The target is a CVNH domain-containing protein from Halomonadaceae.

Target sequence: MKAIKVAANAAVLGTCLVSISVGAQQVPRFNVEAHCEQVASISGDSSNMLYNSCIDIEQTAYSGLKGQWSSLPANIQNHCRDVASVTGPGSYSLLESCVDMEVSAGNNRSEFSFD

Starting nanobody (VHH) binder, numbered sequentially along the chain: EVQLVESGGGVVQPGGSLRLSCAASGFDVFYRVMYWYRQAAGIERELIASIFLDGITMYVDSVKGRFTISRDNSENTMYLQMNSLRAEDTGLYYCAAMMKQREVRGTGKRFIYWGQGTLVTVSS

Predicted complex (target, then binder):
């Protein structure tokens, strides 16, 4: 498929914006550095080792979520986004754990009985 | 060498309590996200509890309020305190840790390191 050429000389009064639809739902954007600053300071004094460990864990969780996020049901996406935001800035490791728990629960849904 | 060793499983009556231990070696439990999984007969392993670097914990609804995950830095050990046990809590309990492989540039590869499991049986 040939790339769409963009002509530089188009003058447009009111524009019909052509939205390029790209693969829809992306993983939420969290301020991971703000989150990991909070983690690093949990005992009062900031720890570079704890900050770096937090960043590594968040990066790994983010990379794992990128591959599966768009295939998740919207209810799981919305619920787990709210859960992951309890840190304030958001945490991808919280998001990933929430997703894992919700998917597992969905595969093993309970049934109610009056007997 | 990384090692996770669960202990504390056993037979207990409904309503009883057990405390599971997960002793770690080869890494510091405070520098990893740590997990408890449960596997009942005929069911896939399910994540039931998580503890993060900052001490935030998460639980599935079926155990929330009854189970408590914690860590002890001096013993490099994670715990699962299980109270008000029910028959449906019967199963193999695994501790696990999110481990980091040496990554090739641009890949976000991760894996979970598993313990061997400890059996919990809730029956009268």
């Amino acid at each position: 498929m040939k790339a769409i050429k963009v002509a530089a000389n188009a003058a447009v009064l009111g524009t019909c914006l052509v939205s390029i639809s790209v693969g829809a739902q992306q993983v939420p954007r969290f301020n991971v550095e703000a989150h990991c600053e909070q983690v690093a300071s949990i005992s009062g004094d900031s720890s570079n080792m704890l900050y770096n460990s937090c960043i590594d864990i968040e990066q790994t969780a983010y990379s794992g979520l990128k591959g599966q996020w768009s295939s998740l049901p919207a209810n799981i996406q919305n619920h787990c986004r709210d859960v992951a935001s309890v840190t304030g800035p958001g945490s991808y490791s919280l998001l990933e754990s929430c997703v894992d728990m919700e998917v597992s629960a969905g595969n093993n849904r309970s049934e109610f009985s009056f007997d | 060498e990384v090692q996770l060793v669960e202990s504390g499983g056993g037979v207990v009556q409904p309503g009883g309590s057990l405390r599971l231990s997960c002793a770690a070696s080869g890494f510091d439990v405070f520098y990893r996200v740590m997990y408890w999984y449960r596997q009942a007969a005929g069911i896939e392993r399910e994540l039931i509890a998580s503890i993060f670097l900052d001490g935030i914990t998460m639980y599935v609804d079926s155990v929330k309020g009854r189970f408590t995950i914690s860590r002890d830095n001096s013993e490099n050990t994670m715990y699962l305190q299980m109270n008000s046990l029910r028959a449906e809590d019967t199963g193999l309990y695994y501790c696990a840790a999110m481990m980091k492989q040496r990554e090739v540039r641009g890949t976000g590869k991760r894996f979970i390191y598993w313990g061997q499991g400890t059996l919990v049986t809730v029956s009268s």

All structures and outcomes below are computational predictions, not laboratory measurements.

## Variant 1: F52W

F52W enlarges a CDR2 aromatic residue that rests against target S93, L94 and S97. When it is introduced into the starting design, predicted binding is weakened, and the start remains the incumbent, the best design so far. The variant cannot be placed reliably on the target, so its contacts are unknown. The indole may be too large for the space that phenylalanine fills.

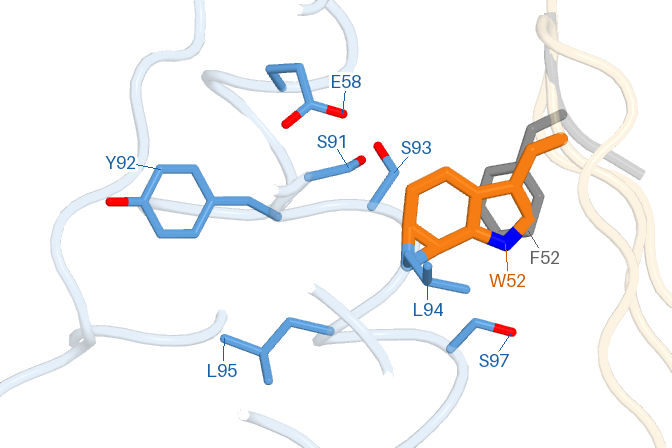
F52W near target S93, L94, S97 and neighbors, with the old side chain in gray, the new one in orange and target residues in blue. These views use one predicted model apiece and draw its polar contacts as dashes; the text goes by what most predictions agree on, which may be fewer bonds.

## Variant 2: K100S

K100S shortens a CDR3 lysine that lies against target D56 and forms a salt bridge with it. The mutation seems to enhance predicted affinity greatly and is carried forward. S100 only grazes target T60, but binder L47 and S50 now engage target S97, the latter by a hydrogen bond, and binder M98 meets target I57. Binder M58 loses contact with target V83. Removing the long side chain probably lets the nanobody seat better, outweighing the lost salt bridge.

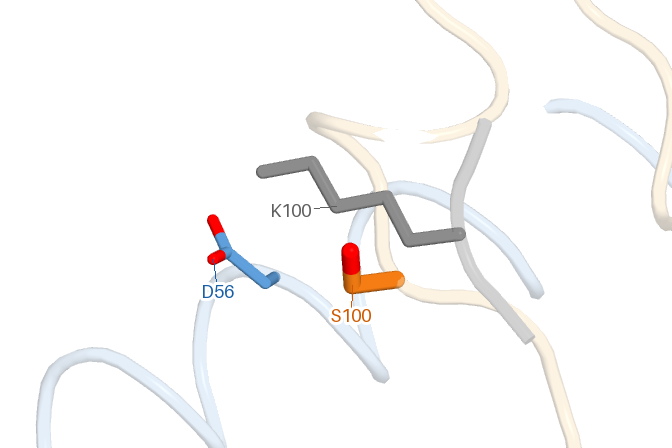
K100S beside target D56.

## Variant 3: G106R

G106R replaces a CDR3 glycine that has no persistent contact with the target. Applied to the incumbent, it disfavors modelled binding and is dropped. The arginine finds no lasting partner either, so contacts do not explain the result. The loop may need the backbone freedom of glycine.

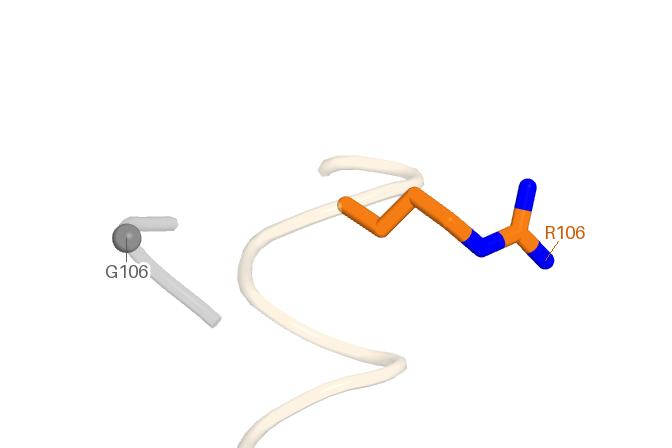
G106R, with the old binder laid onto the new pose and no target residue close enough to draw.

## Variant 4: I56L

I56L moves the branch point of a CDR2 side chain that contacts target L94. The predicted direction for binding is upward, and the variant becomes the incumbent. L56 only brushes target T87 and L94, so added packing does not account for the gain. One possibility is that the loop settles more easily without a β-branched residue here.

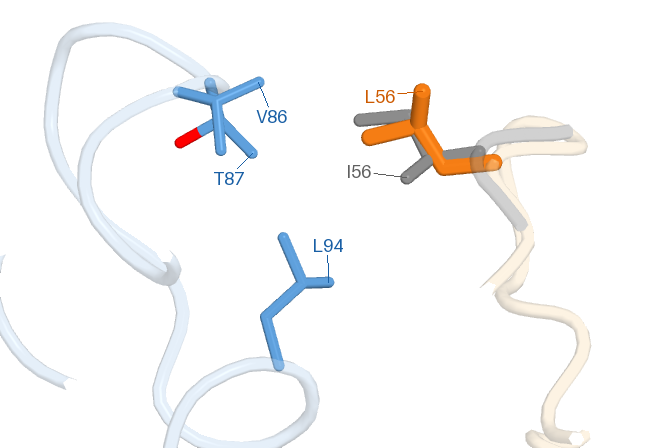
I56L near target V86, T87 and L94.

## Variant 5: M58N

M58N puts a short amide in place of a CDR2 methionine nestled among target L94, S97, C98 and M101. When it enters the incumbent, predicted binding is severely weakened, and methionine is retained. No dependable bound arrangement emerges. This largely nonpolar helical surface probably suits a flexible hydrophobic chain, whereas asparagine has less reach and is costly to strip of water.

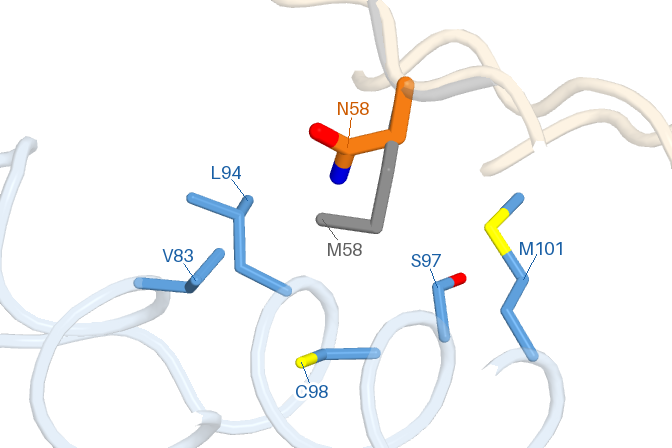
M58N laid onto the earlier design's pose, with target V83, L94, S97, C98 and M101.

## Variant 6: I112K

I112K adds a positive charge at a CDR3 position with no consistent target contact. It appears to enhance computed affinity and joins K100S+I56L in the incumbent. K112 forms a salt bridge with target E96. Binder Y35, Y37 and L56 gain packing against target E96, D100 and L94, respectively, while binder V33 loses target I57. Pairing with the acidic side of this helix likely steadies the neighboring contacts.

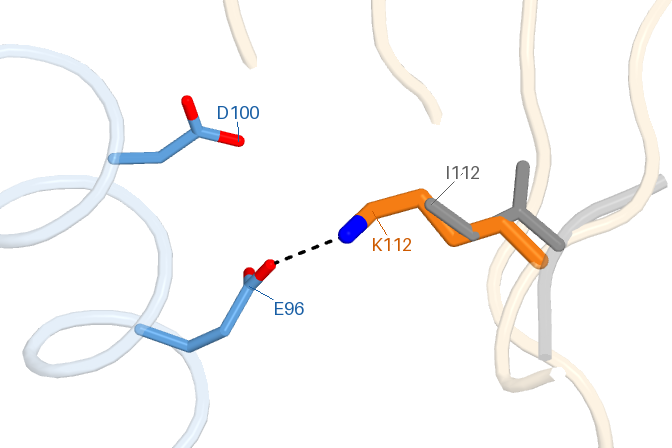
I112K near target E96 and D100.

## Variant 7: R32D

R32D reverses the charge of a CDR1 residue that just reaches target I57. In the incumbent, it is predicted to disfavor binding and is not kept. D32 touches I57 equally lightly. Contacts appear elsewhere, including a salt bridge from binder R110 to target E96, but binder Y35 and Y37 lose their hydrogen bonds to target E96 and D100. The cost may therefore be indirect, arising from a shift in the interface.

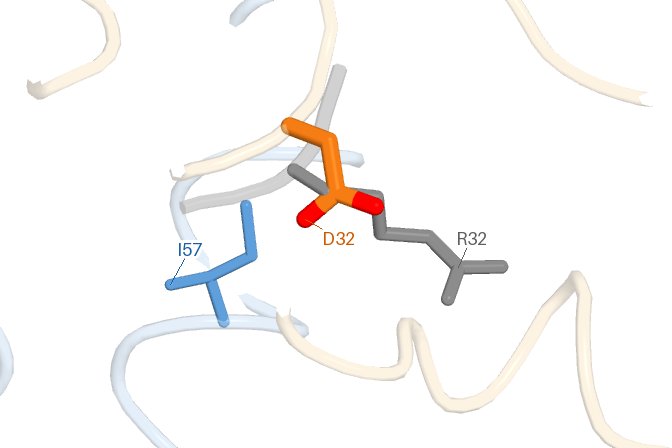
R32D beside target I57.

## Variant 8: S100R

S100R restores a long cationic chain where the binder's serine skims target D56 and T60. Predicted binding moves downward, so serine stays. R100 forms a salt bridge with D56 and lies along target Q59 and T60, yet the hydrogen bonds from binder Y35 and Y37 disappear. Both lysine and arginine pair with D56 and both trail serine, suggesting that small size matters more here than complementary charge.

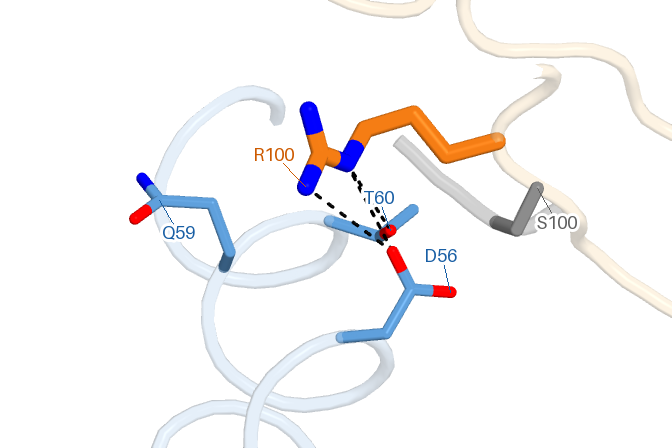
S100R with target D56, Q59 and T60.

## Variant 9: L56N

L56N exchanges the binder leucine lying against target L94 for a polar residue. When this mutation is introduced, modelled binding is essentially unchanged, and the incumbent stands. N56 holds no regular target contact, while binder V33 regains target I57. Packing from position 56 seems dispensable, consistent with the earlier gain coming from the removal of isoleucine.

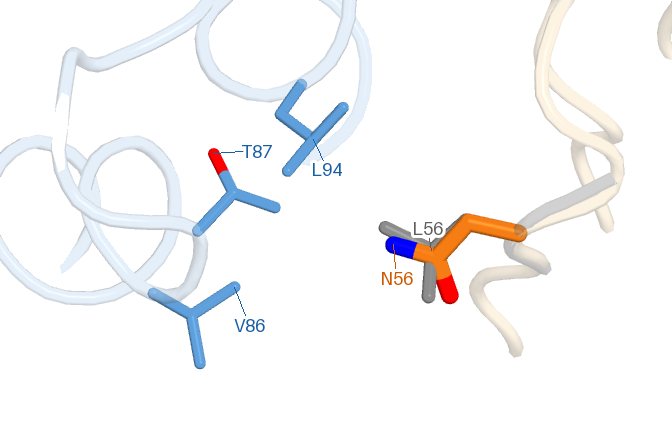
L56N near target V86, T87 and L94.

## Variant 10: D54L

D54L removes the charge from a CDR2 residue that adjoins target V39 and I42. It seems to diminish predicted affinity sharply and is discarded. L54 contacts target H35, Q38, V39 and T87, but binder Y35 loses its hold on target E96, and binder Y37 its packing against target D100. Despite its nonpolar neighbors, aspartate may support a loop shape or binding orientation that leucine disturbs.

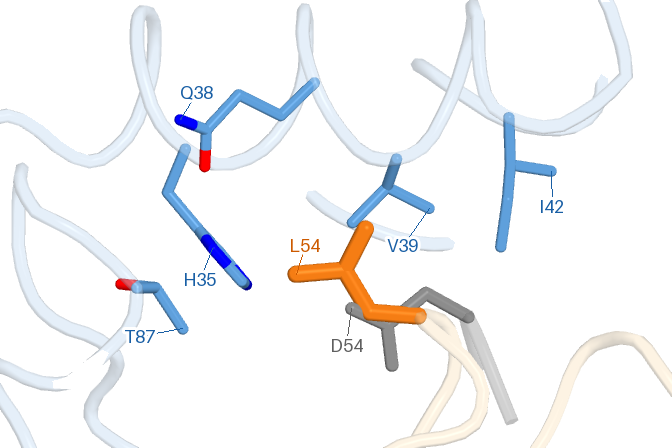
D54L among target H35, Q38, V39, I42 and T87.

## Variant 11: M98Y

M98Y places an aromatic ring where a CDR3 methionine meets target I57, T60 and A61. Applied to the incumbent, it disfavors computed binding, and M98 remains. Y98 keeps those partners and adds hydrogen bonds to the A61 backbone and target E96. However, binder Y35 loses E96, and binder Y31 loses target S53. The rigid ring plausibly competes with Y35, making its new bonds at the expense of existing ones.

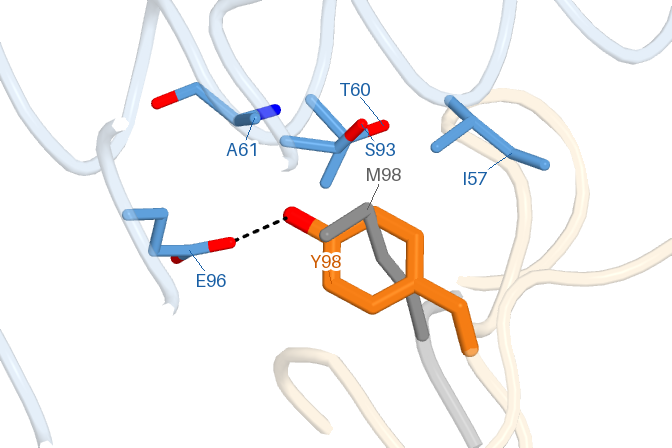
M98Y with target I57, T60, A61, S93 and E96.

## Variant 12: L56Y

L56Y substitutes a larger, aromatic residue for the binder leucine next to target L94. Predicted binding shifts in neither direction, and leucine is kept. Y56 rests on the same target residue. With leucine, asparagine and tyrosine performing alike, this position probably lies at a tolerant edge of the interface.

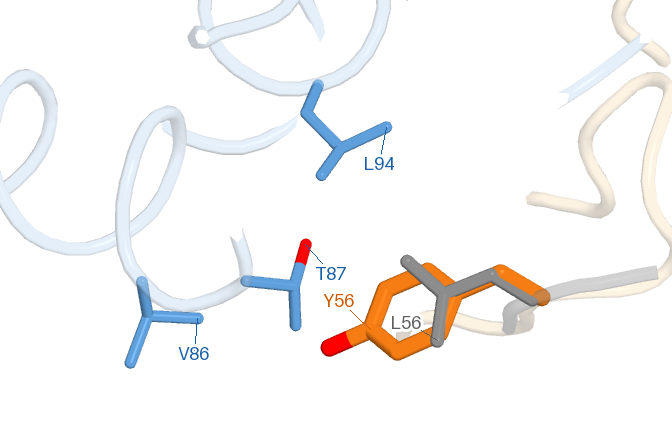
L56Y near target V86, T87 and L94.

## Variant 13: Y31F

Y31F removes the hydroxyl from a CDR1 tyrosine that covers target M49, L50 and S53. When it is introduced, predicted binding stays about level, and the incumbent is unchanged. F31 retains M49 and S53 but loses L50. The hydroxyl appears to contribute little.

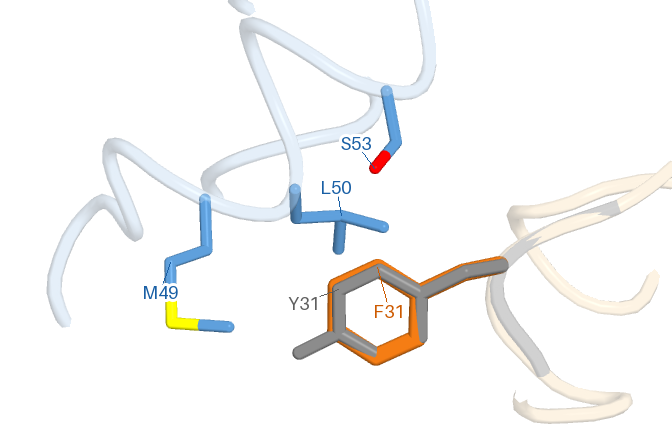
Y31F against target M49, L50 and S53.

## Variant 14: L53Y

L53Y enlarges a CDR2 leucine seated against target L50, S53, C54 and I57. The mutation is expected to diminish affinity greatly and is not adopted. Y53 keeps C54 and I57, reaches target V39, and hydrogen-bonds to target E58 and S93, but leaves L50 and S53. Binder Y35 loses packing against target E96, and binder Q101 a hydrogen bond to target D56. The ring probably cannot fit the leucine's site, and its polar contacts do not compensate.

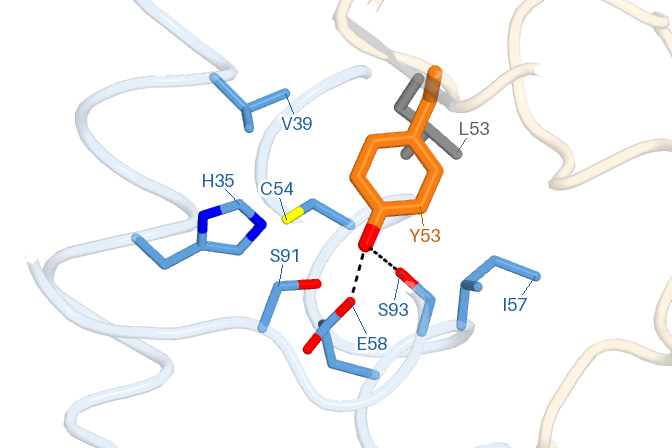
L53Y among target V39, C54, I57, E58, S93 and neighbors.

## Variant 15: Y31W

Y31W expands the binder ring lying over target M49, L50 and S53. Applied to the incumbent, it disfavors predicted binding and is set aside. W31 keeps only M49, and binder Q101 loses a hydrogen bond to target D56. The indole may be too bulky to lie along the helix as the smaller rings do.

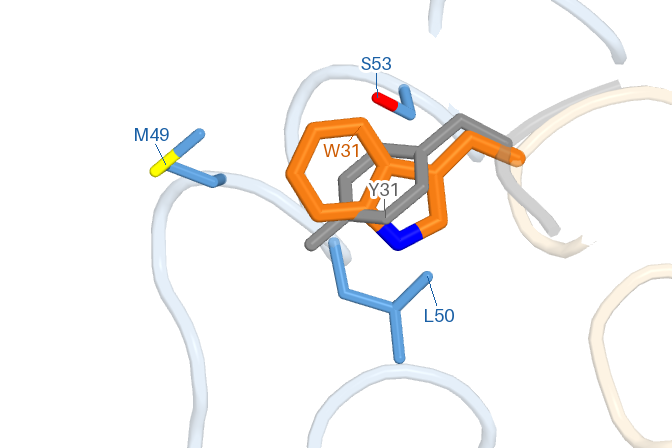
Y31W near target M49, L50 and S53.

## Variant 16: Q101K

Q101K replaces a CDR3 glutamine whose side chain hydrogen-bonds to target D56 and contacts target Q59, while its backbone bonds to target D56 and T60. The computed effect on binding is neutral, and glutamine remains. K101 preserves the backbone bonds and the Q59 contact but forms no salt bridge with D56, and binder V33 regains target I57. The main chain likely supplies most of this position's contribution.

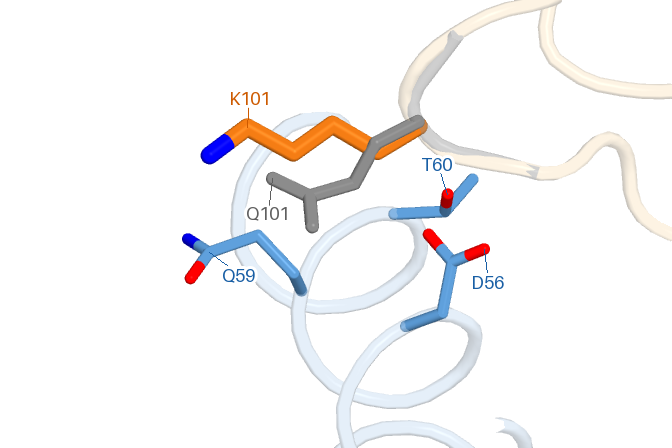
Q101K with target D56, Q59 and T60.

## Variant 17: F111I

F111I swaps a CDR3 ring resting on target S63 and G64 for a branched aliphatic chain. When it is introduced, predicted binding is left much the same, and the incumbent holds. I111 contacts target T60 and G64. Among other shifts, binder K112 gains a salt bridge with target D100, while binder Y35 and Q101 lose hydrogen bonds to target E96 and D56. These gains and losses may roughly cancel.

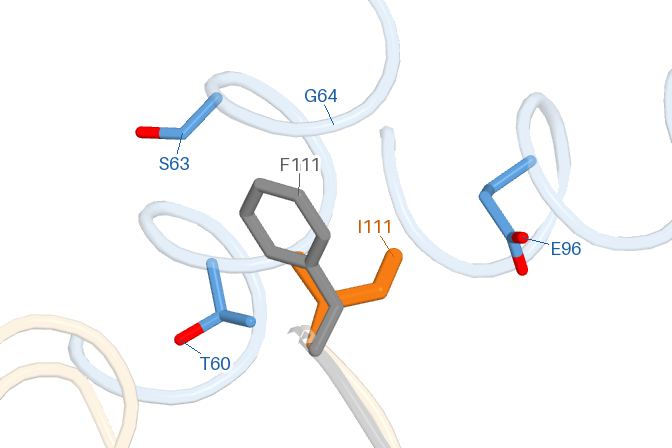
F111I near target T60, S63, G64 and E96.

## Variant 18: Y31H

Y31H puts a smaller, more polar ring where the binder's tyrosine meets target M49, L50 and S53. It seems to leave modelled affinity intact and is not carried forward. H31 keeps these contacts and adds a hydrogen bond to S53, which may merely replace one to water. Tyrosine, phenylalanine and histidine all reach S53, unlike tryptophan, suggesting that a single ring fits this surface.

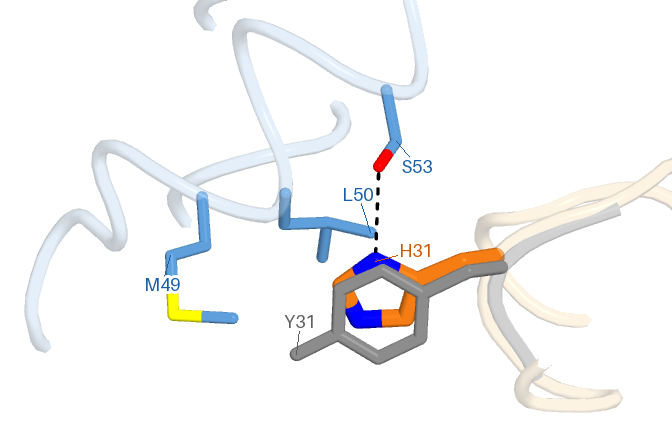
Y31H against target M49, L50 and S53.

## Variant 19: L53V

L53V shortens the binder leucine that contacts target L50, S53, C54 and I57. Applied to the incumbent, it strongly disfavors predicted binding, and leucine stays. V53 touches only target V39 and L50. Binder R110 gains target G64, but binder Y35 and Y37 lose packing against target E96 and D100. Since both valine and tyrosine fare much worse, the site appears to select for leucine's length and shape.

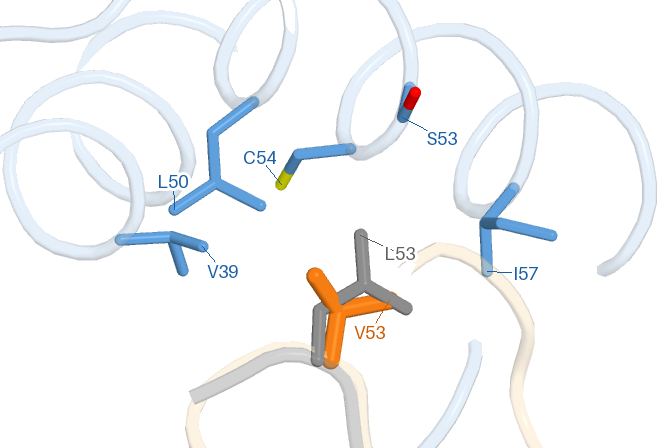
L53V among target V39, L50, S53, C54 and I57.

## The best design and what the target favors

The best design is K100S+I56L+I112K. It is predicted to bind far better than the start, and its interface is modelled with confidence.

Final sequence: EVQLVESGGGVVQPGGSLRLSCAASGFDVFYRVMYWYRQAAGIERELIASIFLDGLTMYVDSVKGRFTISRDNSENTMYLQMNSLRAEDTGLYYCAAMMSQREVRGTGKRFKYWGQGTLVTVSS

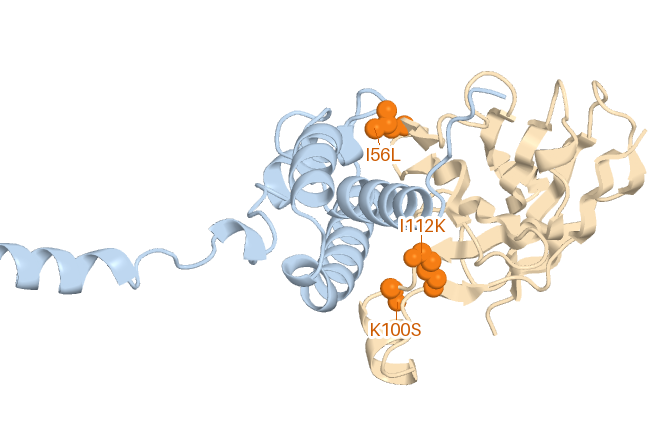
The final complex, with the target in pale blue, the binder in pale orange and the side chains of K100S+I56L+I112K as orange spheres.

The predictions favor a closely fitted hydrophobic center in CDR2: phenylalanine at 52 against target S93, L94 and S97, leucine at 53 against target L50, C54 and I57, and methionine at 58 against target L94, C98 and M101. Binder M98 extends this surface over target I57 and A61, and framework L47 and V60, which were not varied, cover target M101.

Around that center, they favor lysine at binder position 112 to pair with target E96, a small residue such as serine at 100, and retention of binder R32, D54 and G106. Binder Y35 and Y37 hydrogen-bond to target E96 and D100. Their contacts erode in many weaker variants, although F111I loses those of Y35 at no net predicted cost. The backbone of binder residues 99 and 101 holds CDR3 against target T60 and D56. Binder position 31 accepts the single rings tested, position 56 does as well with asparagine or tyrosine as with leucine, and positions 101 and 111 tolerate lysine and isoleucine, respectively.

The predictions argue against tryptophan at binder positions 31 and 52, tyrosine at 98, resizing L53, a short polar residue at 58, leucine at 54 and long cationic chains at 100. On this target, a new salt bridge or hydrogen bond appears worthwhile only if the surrounding fit is preserved.